# Fitting a nanobody to a DUF4404 protein

A glutamate sits on a helix of the target, a DUF4404 domain-containing protein from unclassified Deltaproteobacteria, and the starting nanobody surrounds it with aromatic rings and an arginine. All structures and binding effects described here are computed predictions, not measurements.

Target sequence: MKKKHLHKTIKELRAELEKTQPADDHVRDHIQRLLLEIDMLSGEAEDIPLHRYQQFLERLKESLQHFEASHLPLTLAVGRVIDALSNMGI

Starting nanobody: QVQLQESGGGLVQAGGSLRLSCAASGYTSGIVYMGWYRQAPGKEREFVAAIIGSGFAYYADSVKGRFTISRDNAKNTVYLQMNSLKPEDTAVYYCAAILLYDETERYWGQGTQVTVSS

Structure prediction before any mutation:
Amino acid sequence: MKKKHLHKTIKELRAELEKTQPADDHVRDHIQRLLLEIDMLSGEAEDIPLHRYQQFLERLKESLQHFEASHLPLTLAVGRVIDALSNMGI
Amino acid sequence: QVQLQESGGGLVQAGGSLRLSCAASGYTSGIVYMGWYRQAPGKEREFVAAIIGSGFAYYADSVKGRFTISRDNAKNTVYLQMNSLKPEDTAVYYCAAILLYDETERYWGQGTQVTVSS
């Protein structure tokens, strides 16, 4: 149940990342990094280590201030994934 | 469809503290983001701090460690505790909110002036 919701929110974040035209190089780098990490989470077996989710969470948290001013839908999508991870105890 | 009212601005000496408040009224059950921006004379409005979703707070690097954003349990009011104030913090501070079902724009308050003297 919580994993299914997490998957849904990650899928929504991926969609927002893919359609975003970055305002500057810092935003582009954050988008590219997050897309790579999502691919790594998607391509692994169901036994993804807790450590990987914790690293992903820290990356999400770090990216928020960089998306804030000019990338509102992306900021909100990141927030929803953070909430989903928190609900899983991460 | 939401109204934001800032308060708590004023004149303070460098090193001092101020606490800003932003009370939301109207369609408050749909608020998914509340935060603070500021605008100094001759500068663009810049992000300061926000609370998103269920309560995650984040900050611009320039205020991290000095400013704390918090939210009332009713989620109708957010506060910005500003400590160790510097003259560079002088600006009009604006409250912002984002509503579920209208996530394409921020709703803004009128702003409150913060002036930090040396």

That glutamate is the target's E68, part of a mostly helical site running from K61 to D83. Numbering is sequential along each chain rather than by an antibody scheme. Every edit is to the nanobody, and each mutant is compared with the baseline, the best design so far.

## G53->V + S54->R

What happens when neighboring CDR2 residues both grow? G53 grazes the target's D83, while S54 hydrogen-bonds to it, partly through the backbone. The mutant scores far below the baseline. It has no reliable docked position, so neither contacts nor blame can be assigned.

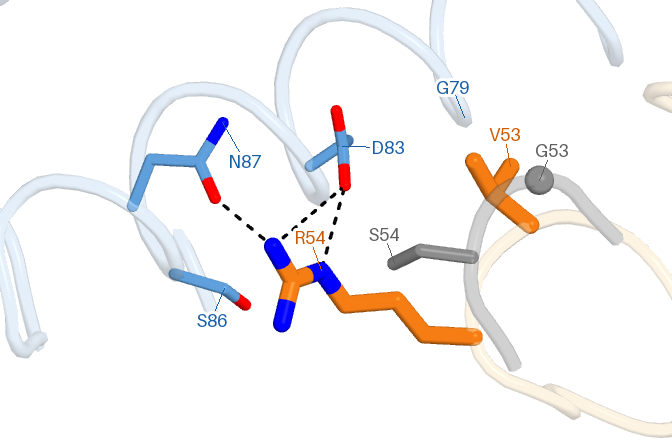
G53->V + S54->R near the target's G79, D83, S86 and N87, with old side chains gray, new ones orange and target residues blue. Dashes in these pictures mark polar contacts in a single prediction; the text counts only contacts that most of the models share.

## F56->Y + I98->V

How do an added hydroxyl and a shorter side chain fare? F56 in CDR2 rests against the target's K61, L64 and I82, and I98 in CDR3 against its L72 and L76. The pair is predicted to boost binding and becomes the baseline. Y56 and V98 keep the same partners, preserving a ring and a branched hydrocarbon on largely nonpolar surfaces. The contacts explain neither the gain nor which edit supplies it.

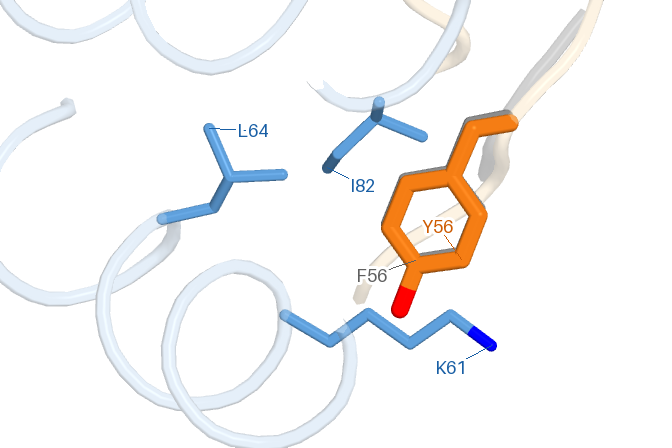
F56->Y beside the target's K61, L64 and I82.

## Y33->Q + E103->R

What follows from removing a ring and reversing a charge? Y33 in CDR1 lies against the target's E68 and hydrogen-bonds to it. E103 in CDR3 touches the target's L76 and forms a salt bridge with its R80.

This mutant comes out far behind in the prediction. Q33 only brushes E68, T75 and L76, while R103 keeps L76 but brings positive charge close to R80. The nanobody's I52 also slips from the target's T75 and L76 toward I82. Lost bonding and charge repulsion could both contribute.

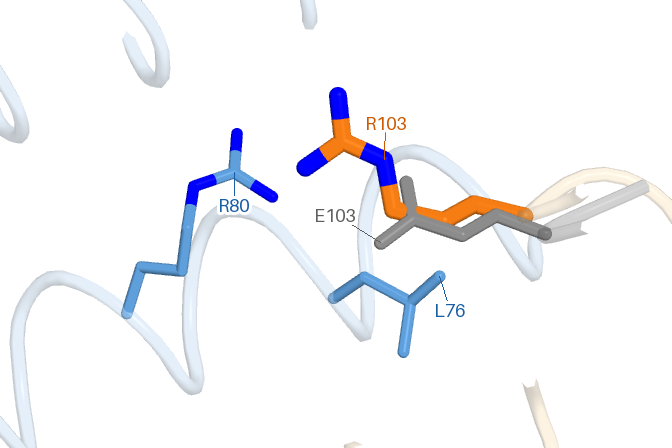
E103->R beside the target's L76 and R80.

## Y33->N

Can a small amide stand in for Y33, which leans on and hydrogen-bonds to the target's E68? The mutant is inferior by the score. N33 makes only glancing contact with E68 and L76, and the nanobody's I52 again leaves T75 and L76 for I82. Asparagine probably lacks the reach and broad face of tyrosine.

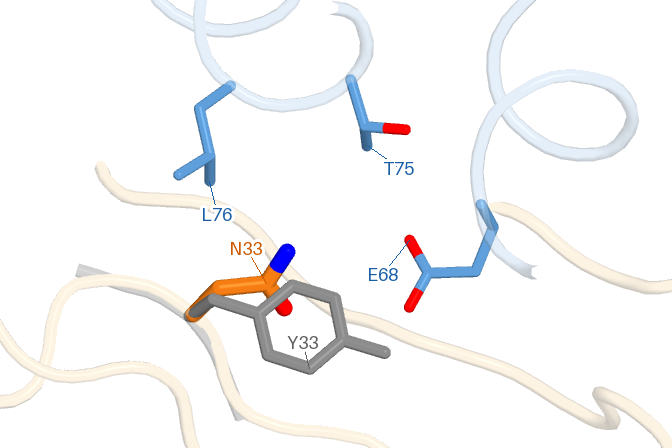
Y33->N with the target's E68, T75 and L76.

## Y58->W

What does a larger ring do at position 58 of CDR2? Y58 lies along the target's L64, Q65 and E68 and hydrogen-bonds to E68. Tryptophan is predicted to diminish binding sharply. W58 touches L64 and T75 but gives up Q65 and E68, and the nanobody's I52 loses T75 and L76. An indole apparently cannot reproduce the fit of tyrosine's ring and hydroxyl.

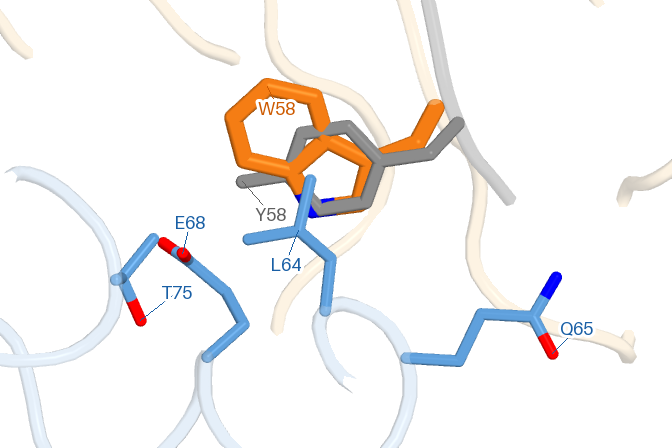
Y58->W among the target's L64, Q65, E68 and T75.

## Y58->R + Y59->Q

Can flexible polar side chains replace adjacent CDR2 tyrosines? Y58 covers the target's L64, Q65 and E68, bonding to the last, whereas Y59 only skims Q65. The result is far inferior by the score, with no dependable binding arrangement. Arginine could in principle pair with E68, but losing the Y58 ring may matter more. The edits cannot be separated here.

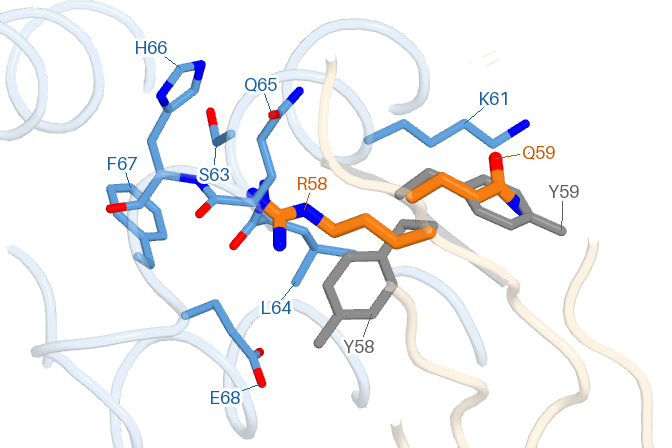
Y58->R + Y59->Q laid onto the earlier design's pose, near the target's L64, Q65 and E68.

## E103->M

What if position 103 keeps its length but loses its charge? E103 contacts the target's L76 and pairs with its R80. The methionine mutant scores far below the baseline. M103 still meets L76, and the nanobody's V32 and Y33 now do too, but the salt bridge is gone. Extra nonpolar contact seems a poor substitute for a negative charge facing R80.

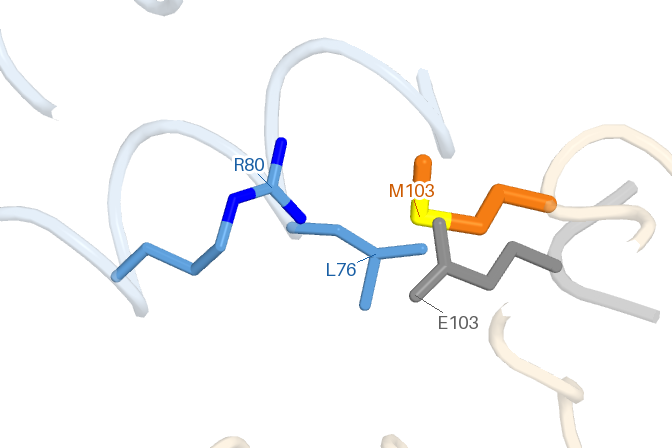
E103->M next to the target's L76 and R80.

## G53->P + R106->A

How does the nanobody respond to a stiffer CDR2 and a trimmed CDR3 side chain? G53 lightly touches the target's D83. R106 forms a salt bridge with the target's E68, hydrogen-bonds to its backbone and rests on L72.

In the prediction this mutant falls far behind, and its placement is too uncertain to read. Proline restricts the backbone and alanine cannot pair with E68, so either edit could be responsible.

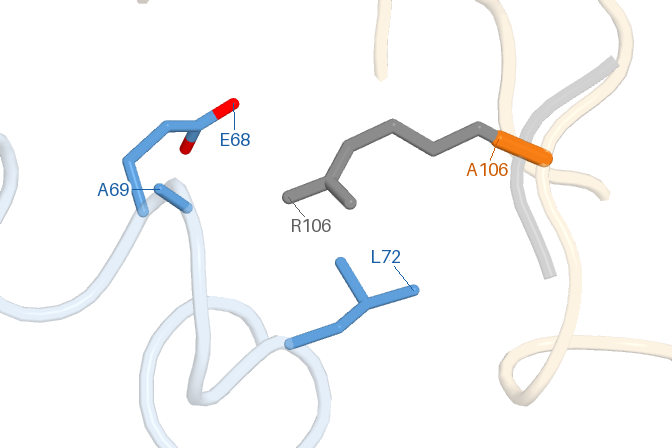
R106->A laid onto the earlier design's pose, beside the target's E68, A69 and L72.

## Y58->Q + E103->F

What comes of removing a ring from CDR2 and adding one to CDR3? Y58 engages the target's L64, Q65 and E68, and E103 its L76 and R80. The combination is predicted to diminish binding greatly. The nanobody docks differently, with Q58 against the target's L36 and hydrogen-bonded to E37, and F103 against E18 and L35. Without the original polar pairings, the first site may no longer hold it.

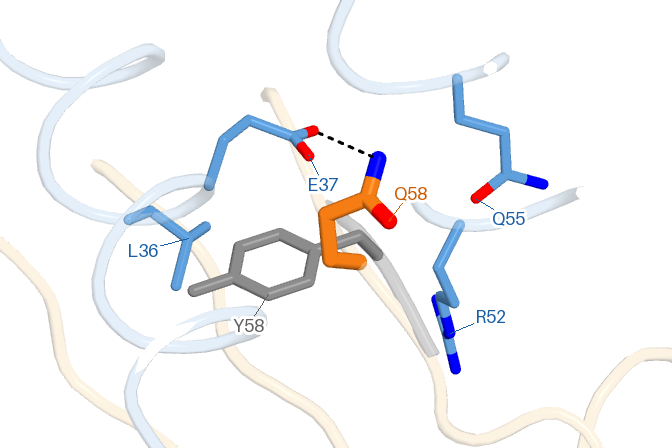
Y58->Q with the old binder laid onto the new pose, near the target's L36, E37, R52 and Q55.

## L100->E

Does it matter if L100, a CDR3 residue with no lasting target contact, becomes acidic? The mutant comes out ahead in the prediction and is the new baseline, carrying Y56, V98 and E100. E100 makes no lasting contact either, so the contacts leave the gain unexplained. Glutamate might suit a water-facing position better than leucine.

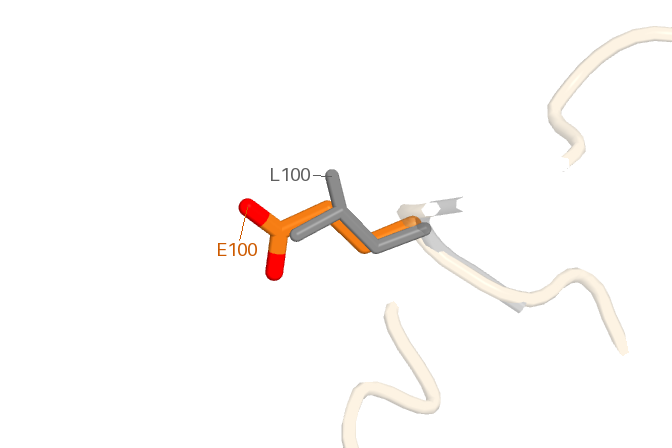
L100->E, with no target residue close enough to be drawn.

## G53->V + L99->D

What about a branched residue in CDR2 with another acid in CDR3? G53 just reaches the target's D83, and L99 has no consistent partner on the target. Together the edits score far below the baseline. V53 and D99 have similarly little contact, but the nanobody's I52 trades T75 and L76 for I82, and its D61 loses a backbone hydrogen bond to the target's Q65. This suggests an indirect shift of CDR2, though either edit might cause it.

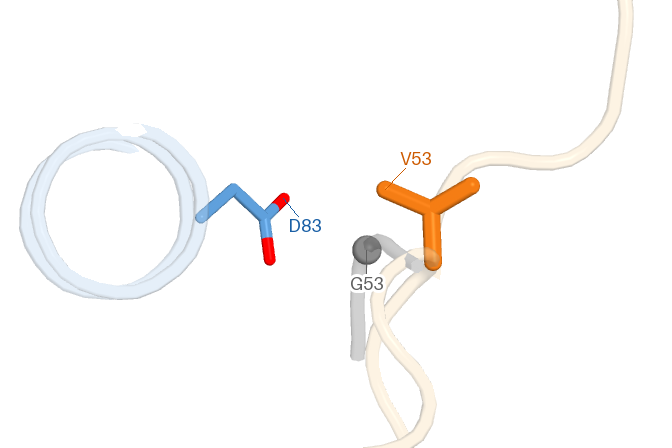
G53->V near the target's D83.

## S54->R + A57->S

Can CDR2 take an arginine and a new hydroxyl? S54 hydrogen-bonds to the target's D83, while A57 has no regular target contact. The mutant scores level with the baseline and is not kept. R54 retains the backbone hydrogen bond, lies against D83 and bonds to the target's N87, while S57 stays uninvolved. The new contacts may simply offset serine's lost side-chain bond.

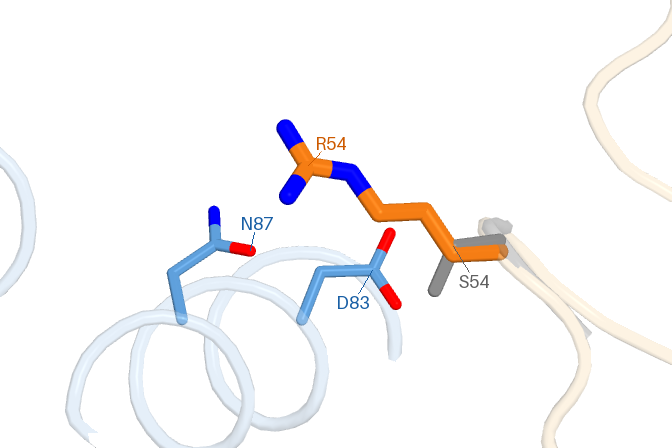
S54->R beside the target's D83 and N87.

## G53->V

What does valine do alone in place of G53, which only grazes the target's D83? It is predicted to diminish binding severely. V53 finds no stable contact, the nanobody's I52 loses T75 and L76, and its S54 loses the backbone bond to D83. Glycine probably permits a loop shape or close approach that valine obstructs. This edit could by itself account for the earlier losses that included it.

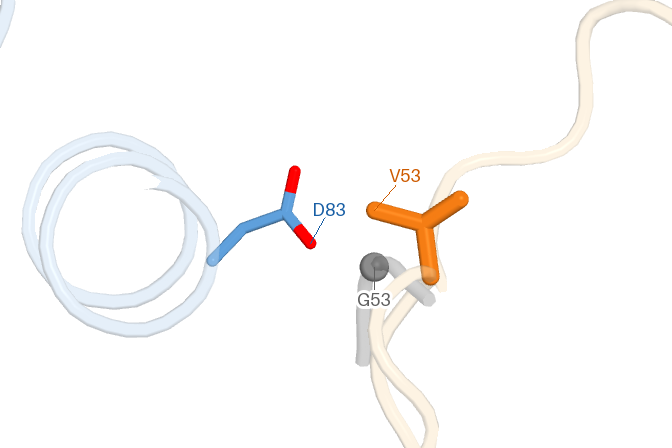
G53->V and the target's D83.

## S54->R

And what does arginine do alone in place of S54, the hydrogen-bonding partner of the target's D83? Predicted binding is essentially unchanged, so serine stays. R54 again keeps the backbone bond, rests against D83 and reaches N87. Keeping that backbone bond may be why such different side chains both serve.

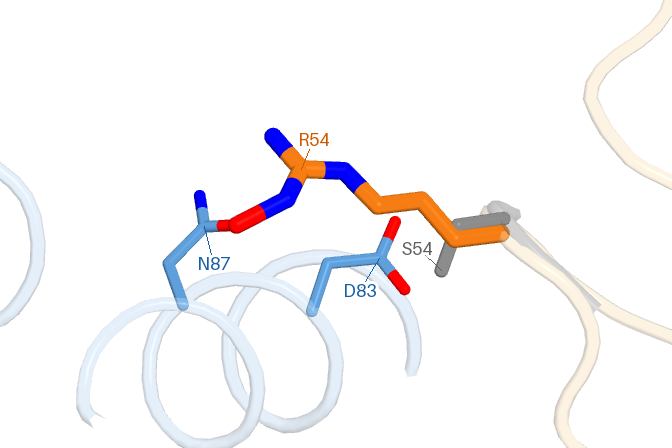
S54->R with the target's D83 and N87.

## Y33->N

With E100 present, can asparagine take over Y33's close contact and hydrogen bond with the target's E68? The mutant scores below the baseline. As before, N33 only skims E68 and L76, and the nanobody's I52 moves from T75 and L76 to I82. Glutamine came with the same shift, hinting that the tyrosine also helps position CDR2.

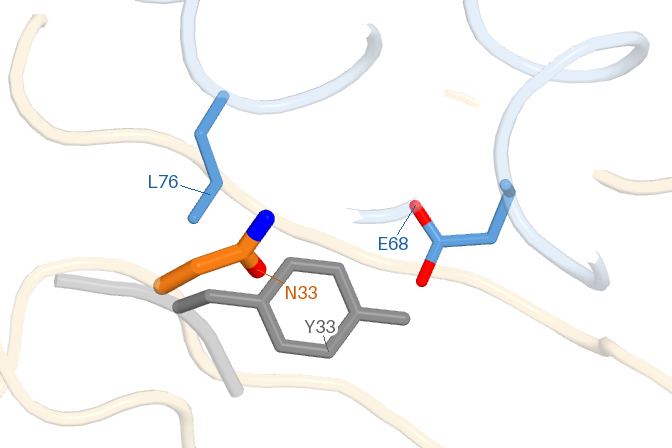
Y33->N near the target's E68 and L76.

## I52->L + G53->A

How do a moved branch and an added methyl group affect CDR2? I52 sits against the target's T75, L76 and G79, and G53 brushes its D83. This pair is inferior by the score. L52 keeps only G79, A53 has no persistent contact, and the nanobody's F47 loses the target's Q65. Leucine may fit the helix less well, but G53->V also dislodged I52, so alanine could be the cause.

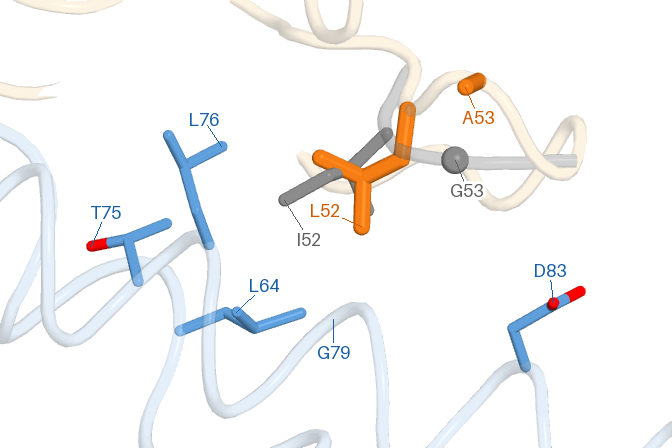
I52->L + G53->A near the target's T75, L76, G79 and D83.

## E105->T

Does the charge of E105, a CDR3 residue in faint contact with the target's L72, count for anything? The prediction puts the mutant about even with the baseline, which stands. T105 is just as peripheral, although the nanobody's V98 loses the target's L76. Unlike E103, this glutamate has no salt bridge to the target to forfeit, which may explain the tolerance.

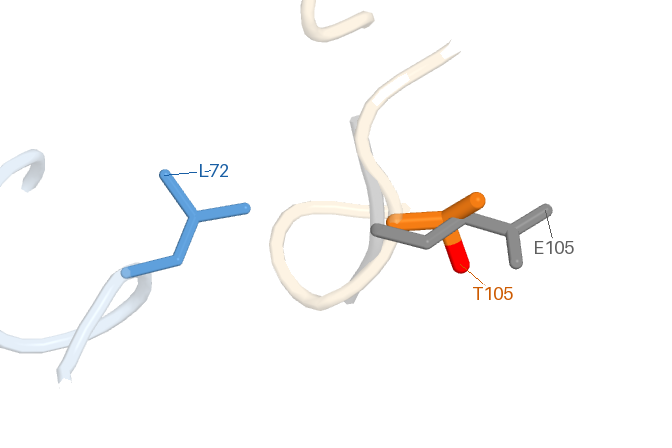
E105->T beside the target's L72.

## A57->S

What does a hydroxyl alone do at A57, a CDR2 residue without a steady partner on the target? The score hardly moves, and alanine remains. S57 has no steady partner either, so the hydroxyl presumably has little to add or disturb.

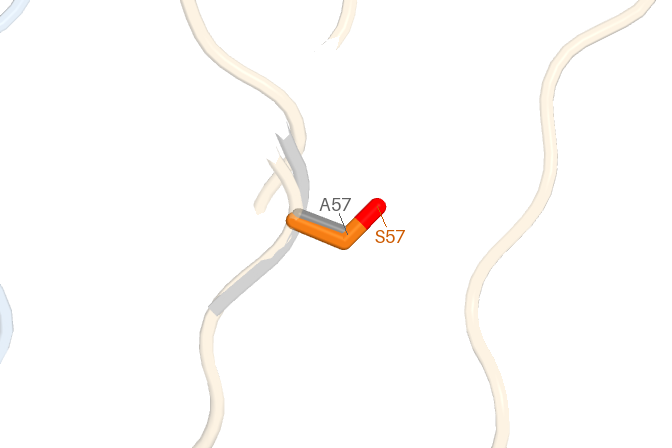
A57->S, with no target residue near enough to be drawn.

## V32->I + Y56->F

What happens when a CDR1 side chain lengthens and position 56 reverts? V32 glances off the target's L76, and Y56 lies against its K61, L64 and I82. The mutant is neither superior nor inferior by the score and is not adopted. I32 meets L76 more fully, while F56 keeps the same partners. Either ring seems acceptable, although opposing effects of the edits could cancel.

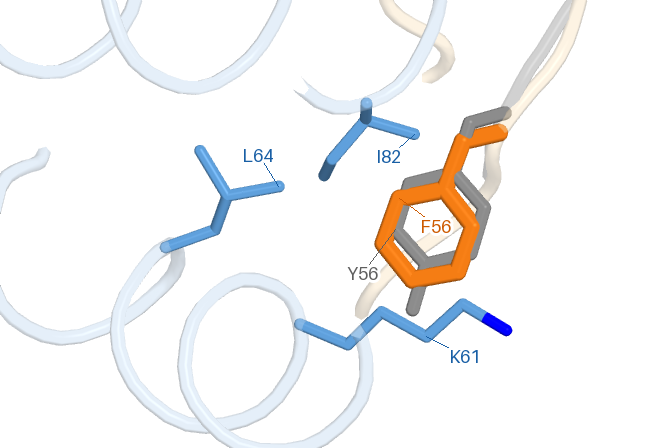
Y56->F beside the target's K61, L64 and I82.

## The resulting design

The best design carries F56->Y + I98->V + L100->E. It scores far above the starting nanobody, and its interface is predicted with confidence.

Final sequence: QVQLQESGGGLVQAGGSLRLSCAASGYTSGIVYMGWYRQAPGKEREFVAAIIGSGYAYYADSVKGRFTISRDNAKNTVYLQMNSLKPEDTAVYYCAAVLEYDETERYWGQGTQVTVSS

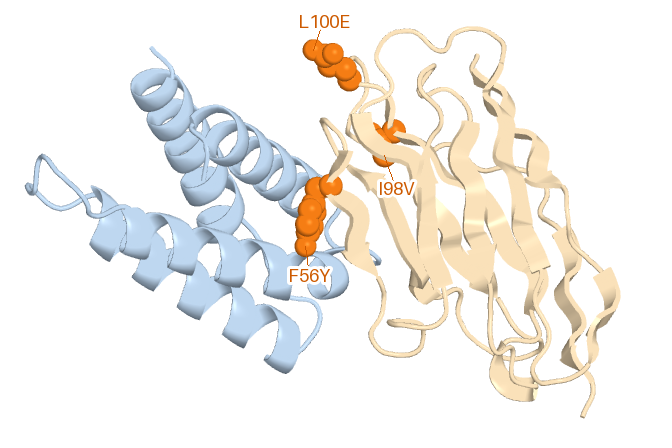
The whole final complex, with the target pale blue, the binder pale orange and the side chains that differ from the start as orange spheres.

## What this target wants from a binder

The predictions favor surrounding the target's E68 with hydrogen-bond donors. The nanobody supplies tyrosines at 33, 37 and 58, plus a salt bridge from R106. Single edits support tyrosine at 33 and 58, while the case for Y37 and R106 rests mainly on their contacts, as it does for the framework's F47 and D61 at the target's Q65.

They also favor an acid at nanobody position 103 facing the target's R80, and glycine at 53. That glycine appears to let I52 settle against T75, L76 and G79, and position 54, whether serine or arginine, keep its backbone bond to D83. An aromatic ring at 56 covers the target's K61, L64 and I82, and a branched nonpolar residue at 98 covers L72 and L76. Away from direct contact, glutamate is preferred over leucine at 100, while 57 and 105 tolerate the small polar residues tried.

The predictions argue against adding bulk at 53, shortening 33 to an amide, replacing the tyrosine at 58, or removing the negative charge at 103.